A glutamate on a strand near the C-terminus stands out in an otherwise lysine-rich site on the target, a carboxypeptidase-like regulatory domain-containing protein from Bacteroidales. The binder is an antibody Fv. All structures and binding effects described here are inferred by computation, and none is measured.

Target sequence: MKKLAVILIATILAANVVSARNDDKKEAKSSNTSSMVKTIKGVVVDKTTGEGLAGASVMVNDKVIYTDFEGNFSVKLSEPKAKIRVGLISYSTTELEINKNLNELKVELDAVE

Starting Fv: VH: QVQLQESGAELVRPGASVKLSCKASGYTNTNYFMNWVKQRPGQGLEWIGNIFLYDGDTNYNQKFKDKATLTVDKSSNTAYIQLSSPTSEDSAVYYCTRNRLTSAYWGQGTTLTVSA VL: DIQLTQSPALMSASPGEKVTMTCSASSSISYIYWYQQKPRSSPKPWIYLTSKLASGVPARFSGSGSGTSYSLTISSMEAEDAATYYCQQRYLYPLTFGGGTKLELK

Co-folded model of the target and the binder:
């Protein structure tokens, strides 16, 4: 029963990558676009119970953050689109695409038996 | 614990630019968006846009892009909305709001009246 | 842009009646927010994340829904529940509100 949790941890850790530096700092055009970096907020919940899942990993562009006690997270997006990978021990990993038009979203994870 | 205090009612002539303010107190960090919402008498709520207090990054509703300019003074935890060339259609209550996933704060609203 | 259509625009209920109002989104969203507004007052946060009651909201209120279809229910109408209720989506920019449901005491 707990074998799936071990596999999930190994998968998440293997995907961990060195954080990208700000090597591609673009010249800001102060007069035009203000959407160079967008903040996207979300919550990770158990799909069946609706409870927020603390400590879930949220990977965006080789950076990983973790949900808080209530399952909340906040990520910054500098590209037009990105994939995020969300995972937690005893849950299936979920991937979804995000873009700069998103503001808030819910990520549902399925418990693995 | 967080309170949003908006500036007082304004009566302006058409074309006279006006600037409304919203001061946040209680909790002092600036890592949040302040939103502005318009409500005309007897009408619903319209989202104008928001601004990140720390760095002034903005998102605008396209409808208001040429009407409203959002600014901040992060040292005083204050957000501003400036309305250019006001007309009678700009007469409304203007709310500032701070959204969180499981909470929200609303100012008391500022009534703007644009008269001939 | 995601449009939110609230139904009905206007309704009445007697004390003790069950009240249900709806909010339909033009495309799928993750969750909905609800606000209560009384005359001469700012909107008050009422329901978060589709179904979570804001602090101080009576337990007779509930919220449900998913995708494009959401509802607010009052299990037993009380006089103080007469107000206008707005839904809001925060999923995509621009953020949008529904047109409101005015609930009157009958």
């Amino acid at each position: 029963m707990k074998k799936l949790a071990v596999i999930l941890i190994a998968t998440i850790l293997a995907a961990n990558v060195v954080s990208a530096r700000n090597d591609d700092k673009k010249e800001a055009k102060s007069s035009n676009t203000s959407s160079m970096v967008k903040t996207i907020k979300g919550v990770v919940v158990d799909k069946t119970t609706g409870e927020g899942l603390a400590g879930a990993s949220v990977m965006v562009n080789d950076k990983v953050i973790y949900t808080d006690f209530e399952g909340n997270f906040s990520v910054k997006l500098s590209e037009p689109k990105a994939k995020i990978r969300v995972g937690l021990i005893s849950y299936s990993t979920t991937e979804l695409e995000i873009n700069k038009n998103l503001n808030e979203l819910k990520v549902e994870l399925d418990a693995v038996e | 614990q967080v309170q949003l205090q908006e500036s007082g009612a304004e009566l302006v002539r058409p074309g006279a630019s006006v600037k409304l303010s919203c001061k946040a107190s209680g909790y002092t960090n600036t890592n949040y968006f302040m939103n502005w919402v318009k409500q005309r008498p007897g009408q619903g709520l319209e989202w104008i846009g928001n601004i990140f207090l720390y760095d002034g990054d903005t998102n605008y509703n396209q409808k208001f892009k040429d009407k409203a300019t959002l600014t901040v003074d992060k040292s005083s935890n204050t957000a501003y909305i400036q309305l250019s060339s006001p007309t009678s259609e700009d007469s409304a209550v203007y709310y500032c709001t701070r959204n969180r996933l499981t909470s929200a704060y609303w100012g008391q609203g500022t009534t703007l009246t644009v008269s001939a | 842009d995601i449009q939110l259509t609230q139904s009905p625009a206007l309704m009445s209920a007697s004390p003790g009646e069950k009240v249900t109002m709806t909010c339909s989104a033009s495309s799928s969203i993750s969750y909905i927010y609800w606000y209560q507004q009384k005359p001469r007052s700012s909107p008050k946060p009422w329901i978060y994340l589709t179904s979570k009651l804001a602090s101080g909201v009576p337990a007779r209120f509930s919220g449900s829904g998913s995708g494009t279809s959401y509802s607010l229910t009052i299990s037993s109408m009380e006089a103080e529940d007469a107000a206008t209720y707005y839904c809001q989506q925060r999923y995509l920019y621009p953020l949008t509100f529904g047109g409101g449901t005015k609930l009157e005491l009958k």

Binder residues carry the prefix H: (heavy) or L: (light), target residues have none, and numbering is sequential along each chain. In the starting model, that glutamate, E104, forms a salt bridge with L:R90 and hydrogen bonds with L:Y31 and L:Y33, while the CDR-L3 backbone pairs with the N101–E104 stretch. Each variant is built on and compared with the incumbent, the best design so far.

The first variant is L:Y31W + L:Y33R + L:L92N. Both CDR-L1 tyrosines hydrogen-bond to E104, L:Y31 also lies against L105 and K106, and L:L92 covers N101 and L102. Following these edits, the complex shows impaired predicted binding. No reliable placement emerges, but the loss of the hydroxyls and of a nonpolar contact may outweigh any attraction between arginine and E104.

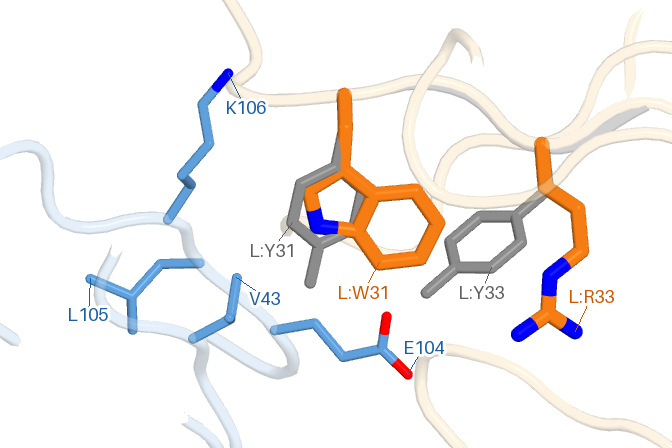
L:Y31W and L:Y33R beside E104, L105 and K106, with old side chains gray, new ones orange and target residues blue. Throughout, dashed lines are the polar contacts of just the one model drawn; only those that persist from model to model count as bonds in the text.

H:Y27T + H:F33T alters CDR-H1, where H:Y27 has no persistent contact and H:F33 rests on T39. With this pair, the binder's predicted hold tightens, and the variant becomes the incumbent. Neither threonine engages the target steadily, so contacts do not explain the gain, although the Fv repositions.

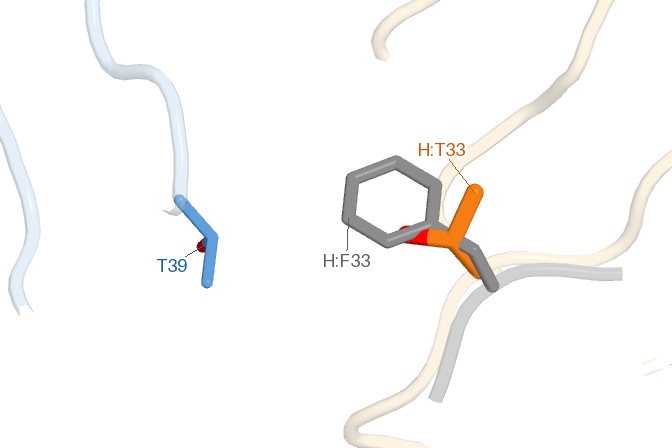
H:F33T near T39.

H:D57S + H:L101N + L:R90E replaces the salt-bridge partners of K38 (H:D57) and E104 (L:R90), along with the CDR-H3 leucine lying over G42, N72 and E104. In the presence of these edits, predicted binding appears greatly diminished. The complex cannot be modelled with confidence. A carboxylate facing E104 is a plausible cause, though the edits are not separated.

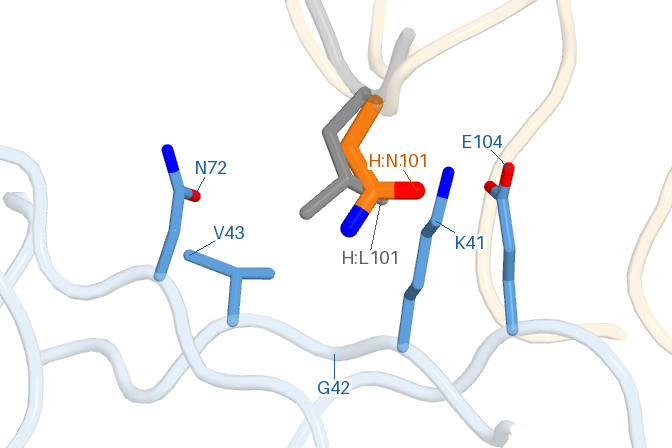
H:L101N beside G42, N72 and E104.

H:Y54E + L:I32V changes CDR-H2 and CDR-L1 residues that lack lasting target contacts. Following the edits, the complex shows improved predicted binding, and both are carried forward. The new side chains also stay clear of the target, while H:D57 gains contact with M36. Added negative charge may suit this basic surface, but the cause is uncertain.

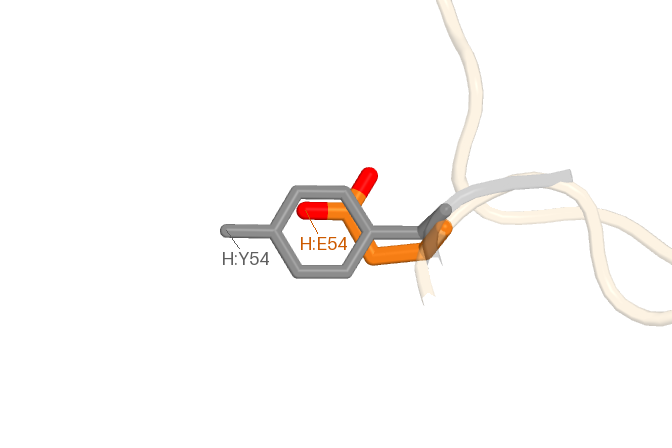
H:Y54E, with no target residue close enough to draw.

H:F52N + L:L95A shrinks a CDR-H2 ring that grazes T39 and K76 and a CDR-L3 leucine that rests on N103. With these edits, the predicted hold is essentially unchanged, and the incumbent stays. H:N52 and L:A95 only brush K76 and N103, respectively. As the Fv moves, new bonds from H:T33 to K41 and H:D55 to K76 may offset the lost salt bridge between H:D57 and K38.

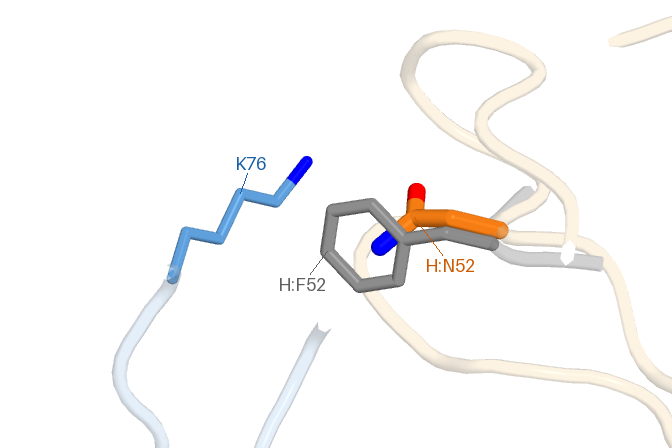
H:F52N near K76.

H:G56E + H:D57Y edits adjacent CDR-H2 positions: the glycine skims K29, and the aspartate touches M36 and pairs with K38. In their presence, predicted binding appears sharply diminished. H:E56 finds no partner, H:Y57 contacts M36 and K38 without a salt bridge, and H:T58 loses its backbone hydrogen bond to K38. Since the previous variant tolerates losing that salt bridge, added bulk or reduced loop flexibility may contribute.

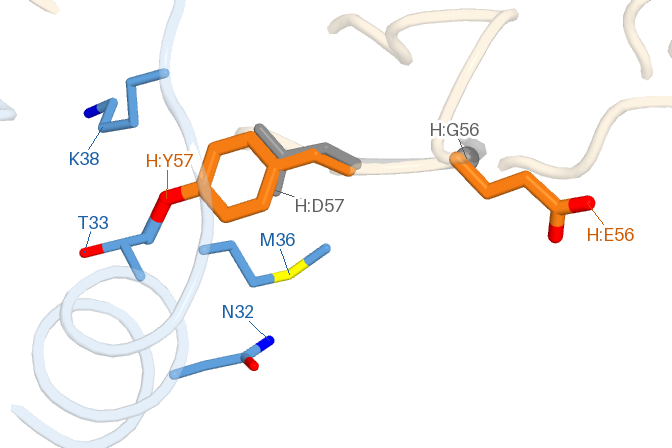
H:D57Y and H:G56E near M36 and K38.

L:Y31K + L:R90K puts lysines in place of the tyrosine hydrogen-bonded to E104 and the arginine paired with it. Following these edits, the complex shows severely impaired predicted binding. No dependable arrangement is found. Positive charge alone seems insufficient, as lysine offers neither the flat ring of tyrosine nor the forked hydrogen-bonding head of arginine.

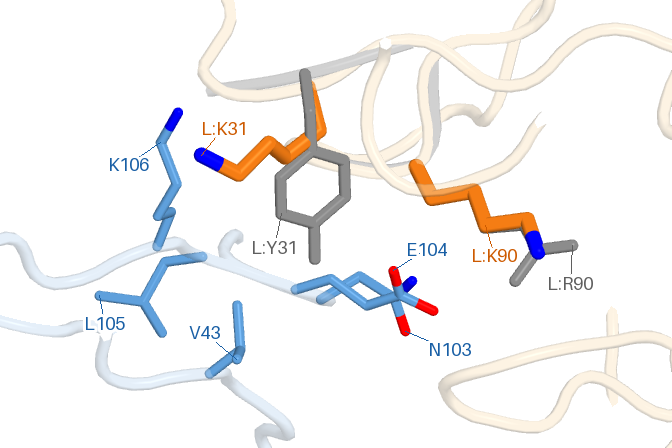
L:Y31K and L:R90K around E104, L105 and K106.

L:R90Y + L:Y91K + L:Y93W reworks CDR-L3. Besides the arginine's salt bridge to E104, the old residues supply backbone bonds to N101, N103 and E104 and tyrosine contacts with L102. With these edits, the predicted hold loosens greatly. The binder's position is unresolved, plausibly because E104 loses its countercharge and a lysine replaces a ring beside L102 and L105.

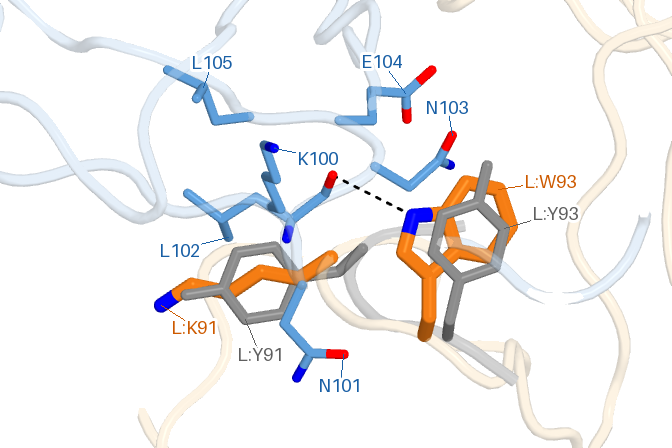
L:Y93W and L:Y91K along the K100–L105 stretch.

L:Y91F + L:Y93W revisits the same tyrosines. L:Y91 lies against L102 and L105, and L:Y93 covers N101–N103 and hydrogen-bonds to N103. In the presence of this pair, predicted binding appears largely unaffected, and the incumbent stands. Both rings retain their backbone bonds, although L:W93 gives up L102 and the N103 hydrogen bond, and the Fv shifts. This tolerance suggests that the preceding loss stems mainly from position 90 or 91.

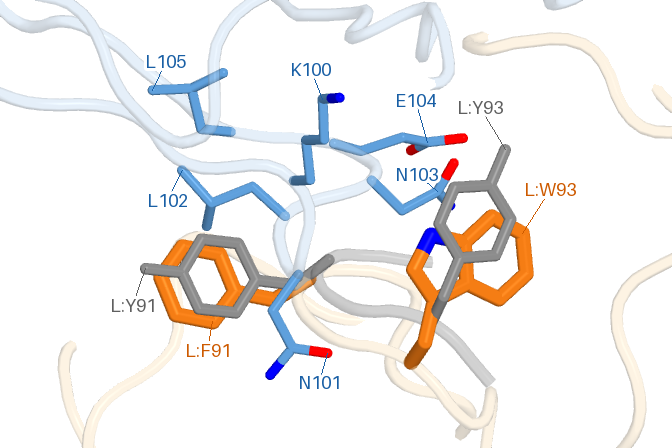
L:Y93W and L:Y91F beside N101–L105.

In H:D55E + H:L101Y + L:Y93P, the aspartate being replaced grazes K29, M36 and V37, the leucine contacts K41, G42, N72 and E104, and the tyrosine bonds to N101 through its backbone. Following the edits, the complex shows strongly impaired predicted binding. There is no trustworthy model of the interface. Proline lacks an amide hydrogen and could break the backbone pairing, while tyrosine may crowd G42.

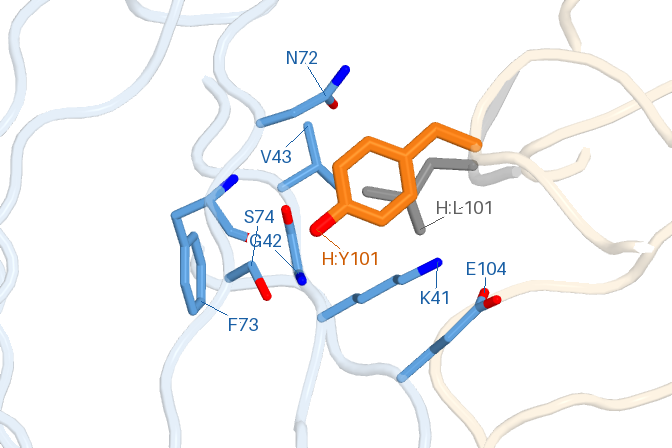
H:L101Y near K41, G42, N72 and E104.

H:D55G + L:L95F removes that lightly contacting aspartate and enlarges the leucine against N103. With these edits, the predicted hold loosens markedly. The Fv has no well-defined placement. Crowding near N103 or less negative charge in CDR-H2 could be responsible.

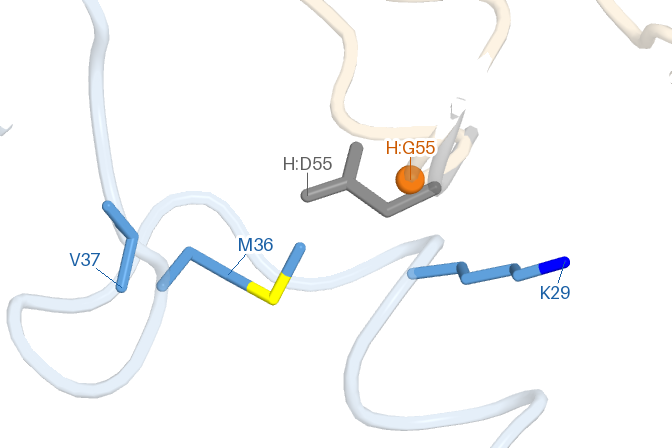
H:D55G near K29, M36 and V37.

H:D55E + H:G56L + H:N99F changes residues with only marginal contacts: H:D55 and H:G56 near K29, and H:N99, in CDR-H3, near K41. In their presence, predicted binding appears diminished. H:E55 gains a salt bridge to K76, but neither hydrophobic side chain engages the target. The Fv shifts, parting H:D57 from K38 and L:S30 from L105, so the new bulk may disturb the loops.

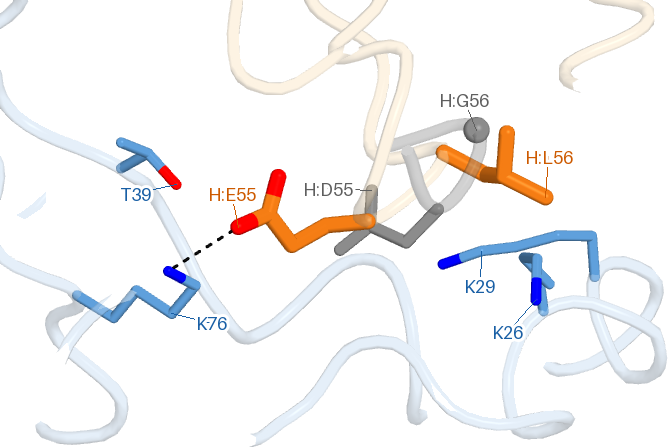
H:D55E and H:G56L near K29, T39 and K76.

H:T58I + H:L101F + L:L92G affects the threonine whose backbone bonds to K38, the leucine over G42, and the leucine against N101 and L102. Following these edits, the complex shows greatly impaired predicted binding. H:F101 reaches V43 but leaves N72, H:I58 and L:G92 make only glancing contacts, and H:D57 no longer packs against M36 or K38. Looser packing in both chains probably outweighs what the ring adds.

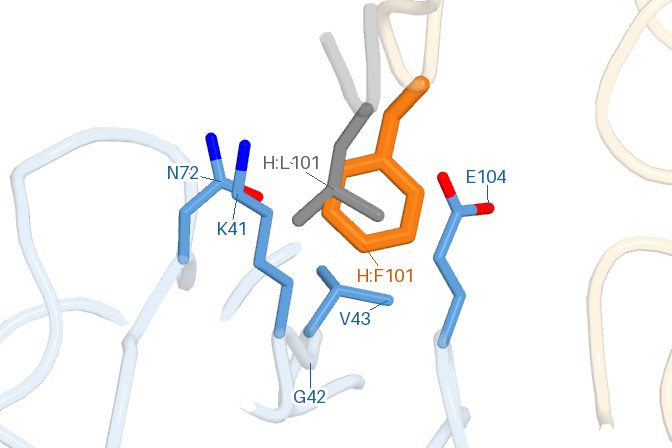
H:L101F against K41, G42, V43 and E104.

H:N31D + H:D57E + L:Y31F replaces a CDR-H1 asparagine that skims K76, the aspartate paired with K38, and a tyrosine hydrogen-bonded to E104. With these edits, the predicted hold tightens, giving a new incumbent. H:D31 forms a salt bridge with K41, and H:E57 trades the K38 salt bridge for hydrogen bonds to the side chain and backbone of T39. L:F31 still covers E104 and K106 without a hydroxyl. The repositioned Fv also brings H:F52 onto T39 and pairs H:D55 with K76, so a better match to the lysine-rich face is a likely explanation.

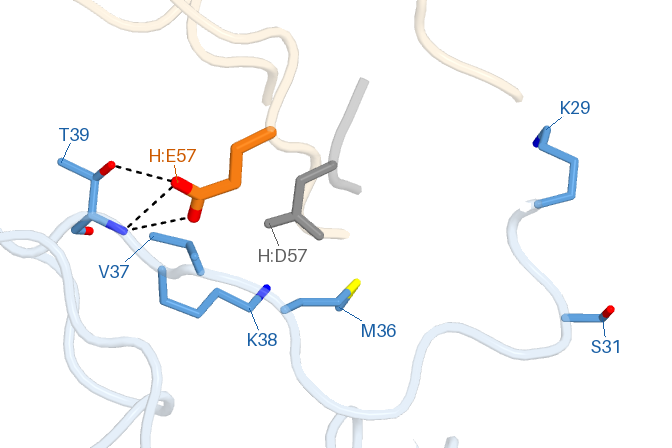
H:D57E beside K38 and T39.

H:L101P + L:I29V changes the leucine now touching G42, N72 and E104, together with a CDR-L1 residue that has no steady contact. In the presence of this pair, predicted binding appears enhanced, and both edits are kept. H:P101 sits against K41, G42, V43 and E104, while L:V29 stays off the target. After a shift, H:T33 meets K41 and H:D31 hydrogen-bonds to S74, albeit close to the like-charged D68. The compact proline may fit this surface and stiffen CDR-H3, though its effect is not isolated.

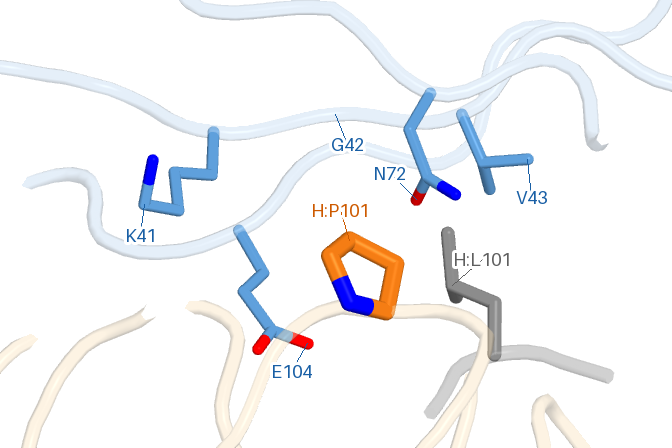
H:L101P against K41, G42, V43 and E104.

H:D31E + H:E57R + L:Y91V alters the aspartate bonded to K41 and S74, the glutamate bonded to T39, and the ring on L102. Following these edits, the complex shows heavily impaired predicted binding. H:E31 loses its partners, L:V91 keeps its backbone bond but leaves L102, and H:D55 separates from K76. H:R57 hydrogen-bonds to V37 and T39, yet its positive charge probably suits the neighbouring lysines poorly.

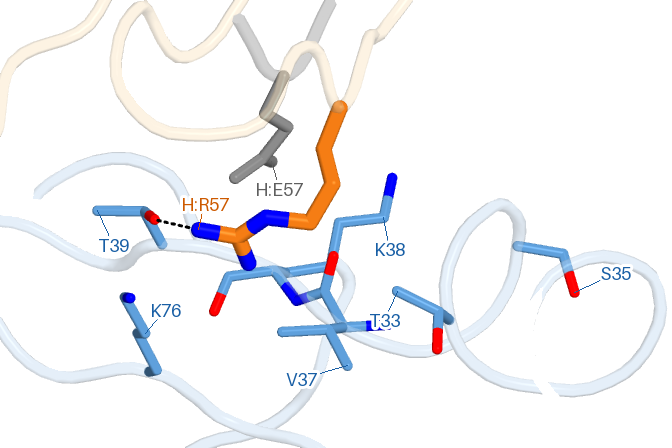
H:E57R near V37, K38 and T39.

H:F52W + H:R100P + L:L95F replaces the ring on T39 and K41, the CDR-H3 arginine salt-bridged to D68 and E70, and the leucine on N103. With these edits, the predicted hold loosens substantially. H:W52 and L:F95 keep their predecessors' contacts, whereas H:P100 makes none and H:P101 leaves G42. The lost salt bridges are the likeliest cause, though L:L95F also features in an earlier large loss.

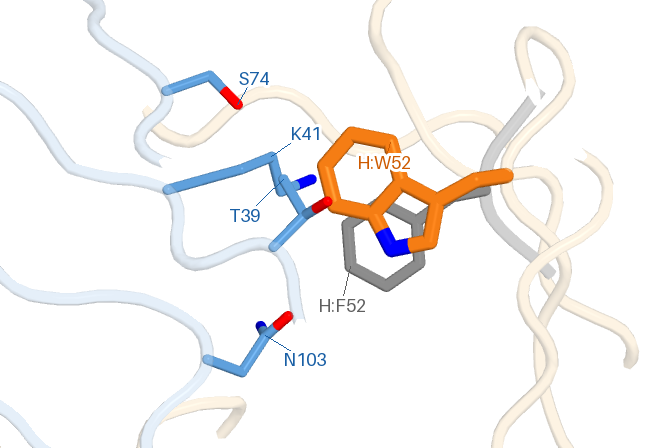
H:F52W beside T39 and K41.

The best design overall combines H:Y27T + H:N31D + H:F33T + H:Y54E + H:D57E + H:L101P with L:I29V + L:Y31F + L:I32V. Its interface is confidently modelled, and its predicted binding is far better than that of the starting Fv.

Final Fv: VH: QVQLQESGAELVRPGASVKLSCKASGTTNTDYTMNWVKQRPGQGLEWIGNIFLEDGETNYNQKFKDKATLTVDKSSNTAYIQLSSPTSEDSAVYYCTRNRPTSAYWGQGTTLTVSA VL: DIQLTQSPALMSASPGEKVTMTCSASSSVSFVYWYQQKPRSSPKPWIYLTSKLASGVPARFSGSGSGTSYSLTISSMEAEDAATYYCQQRYLYPLTFGGGTKLELK

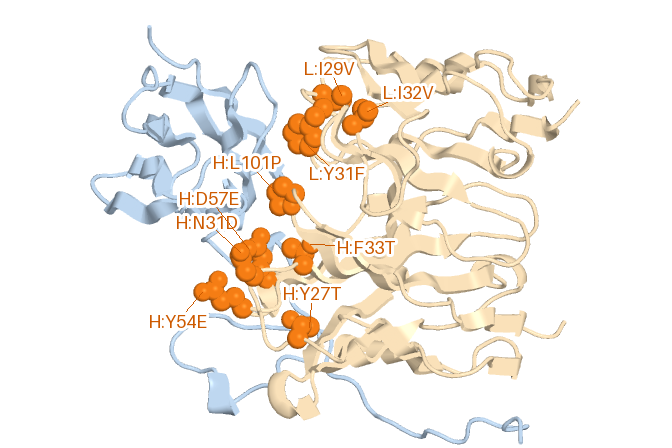
The final complex, with the target pale blue, the binder pale orange and side chains that differ from the start as orange spheres.

The predictions favor an interface centred on E104, with arginine at L:90, the hydroxyl of L:Y33 and an aromatic ring at L:31 that needs no hydroxyl. Along N101–N103, they favor intact CDR-L3 backbone pairing, aromatics at L:91 and L:93, and leucine at L:92. On the heavy chain, they favor aspartates at H:31 and H:55 facing K41 and K76, glutamate at H:57 bonded to T39, proline at H:101 over G42 and V43, and arginine at H:100 against D68 and E70.

The changes to avoid, all inferred from combined edits, are replacing L:R90 (even with lysine) or H:R100, and introducing positive charge at H:57, large side chains at H:56, aromatics at H:101 or L:95, or proline at L:93.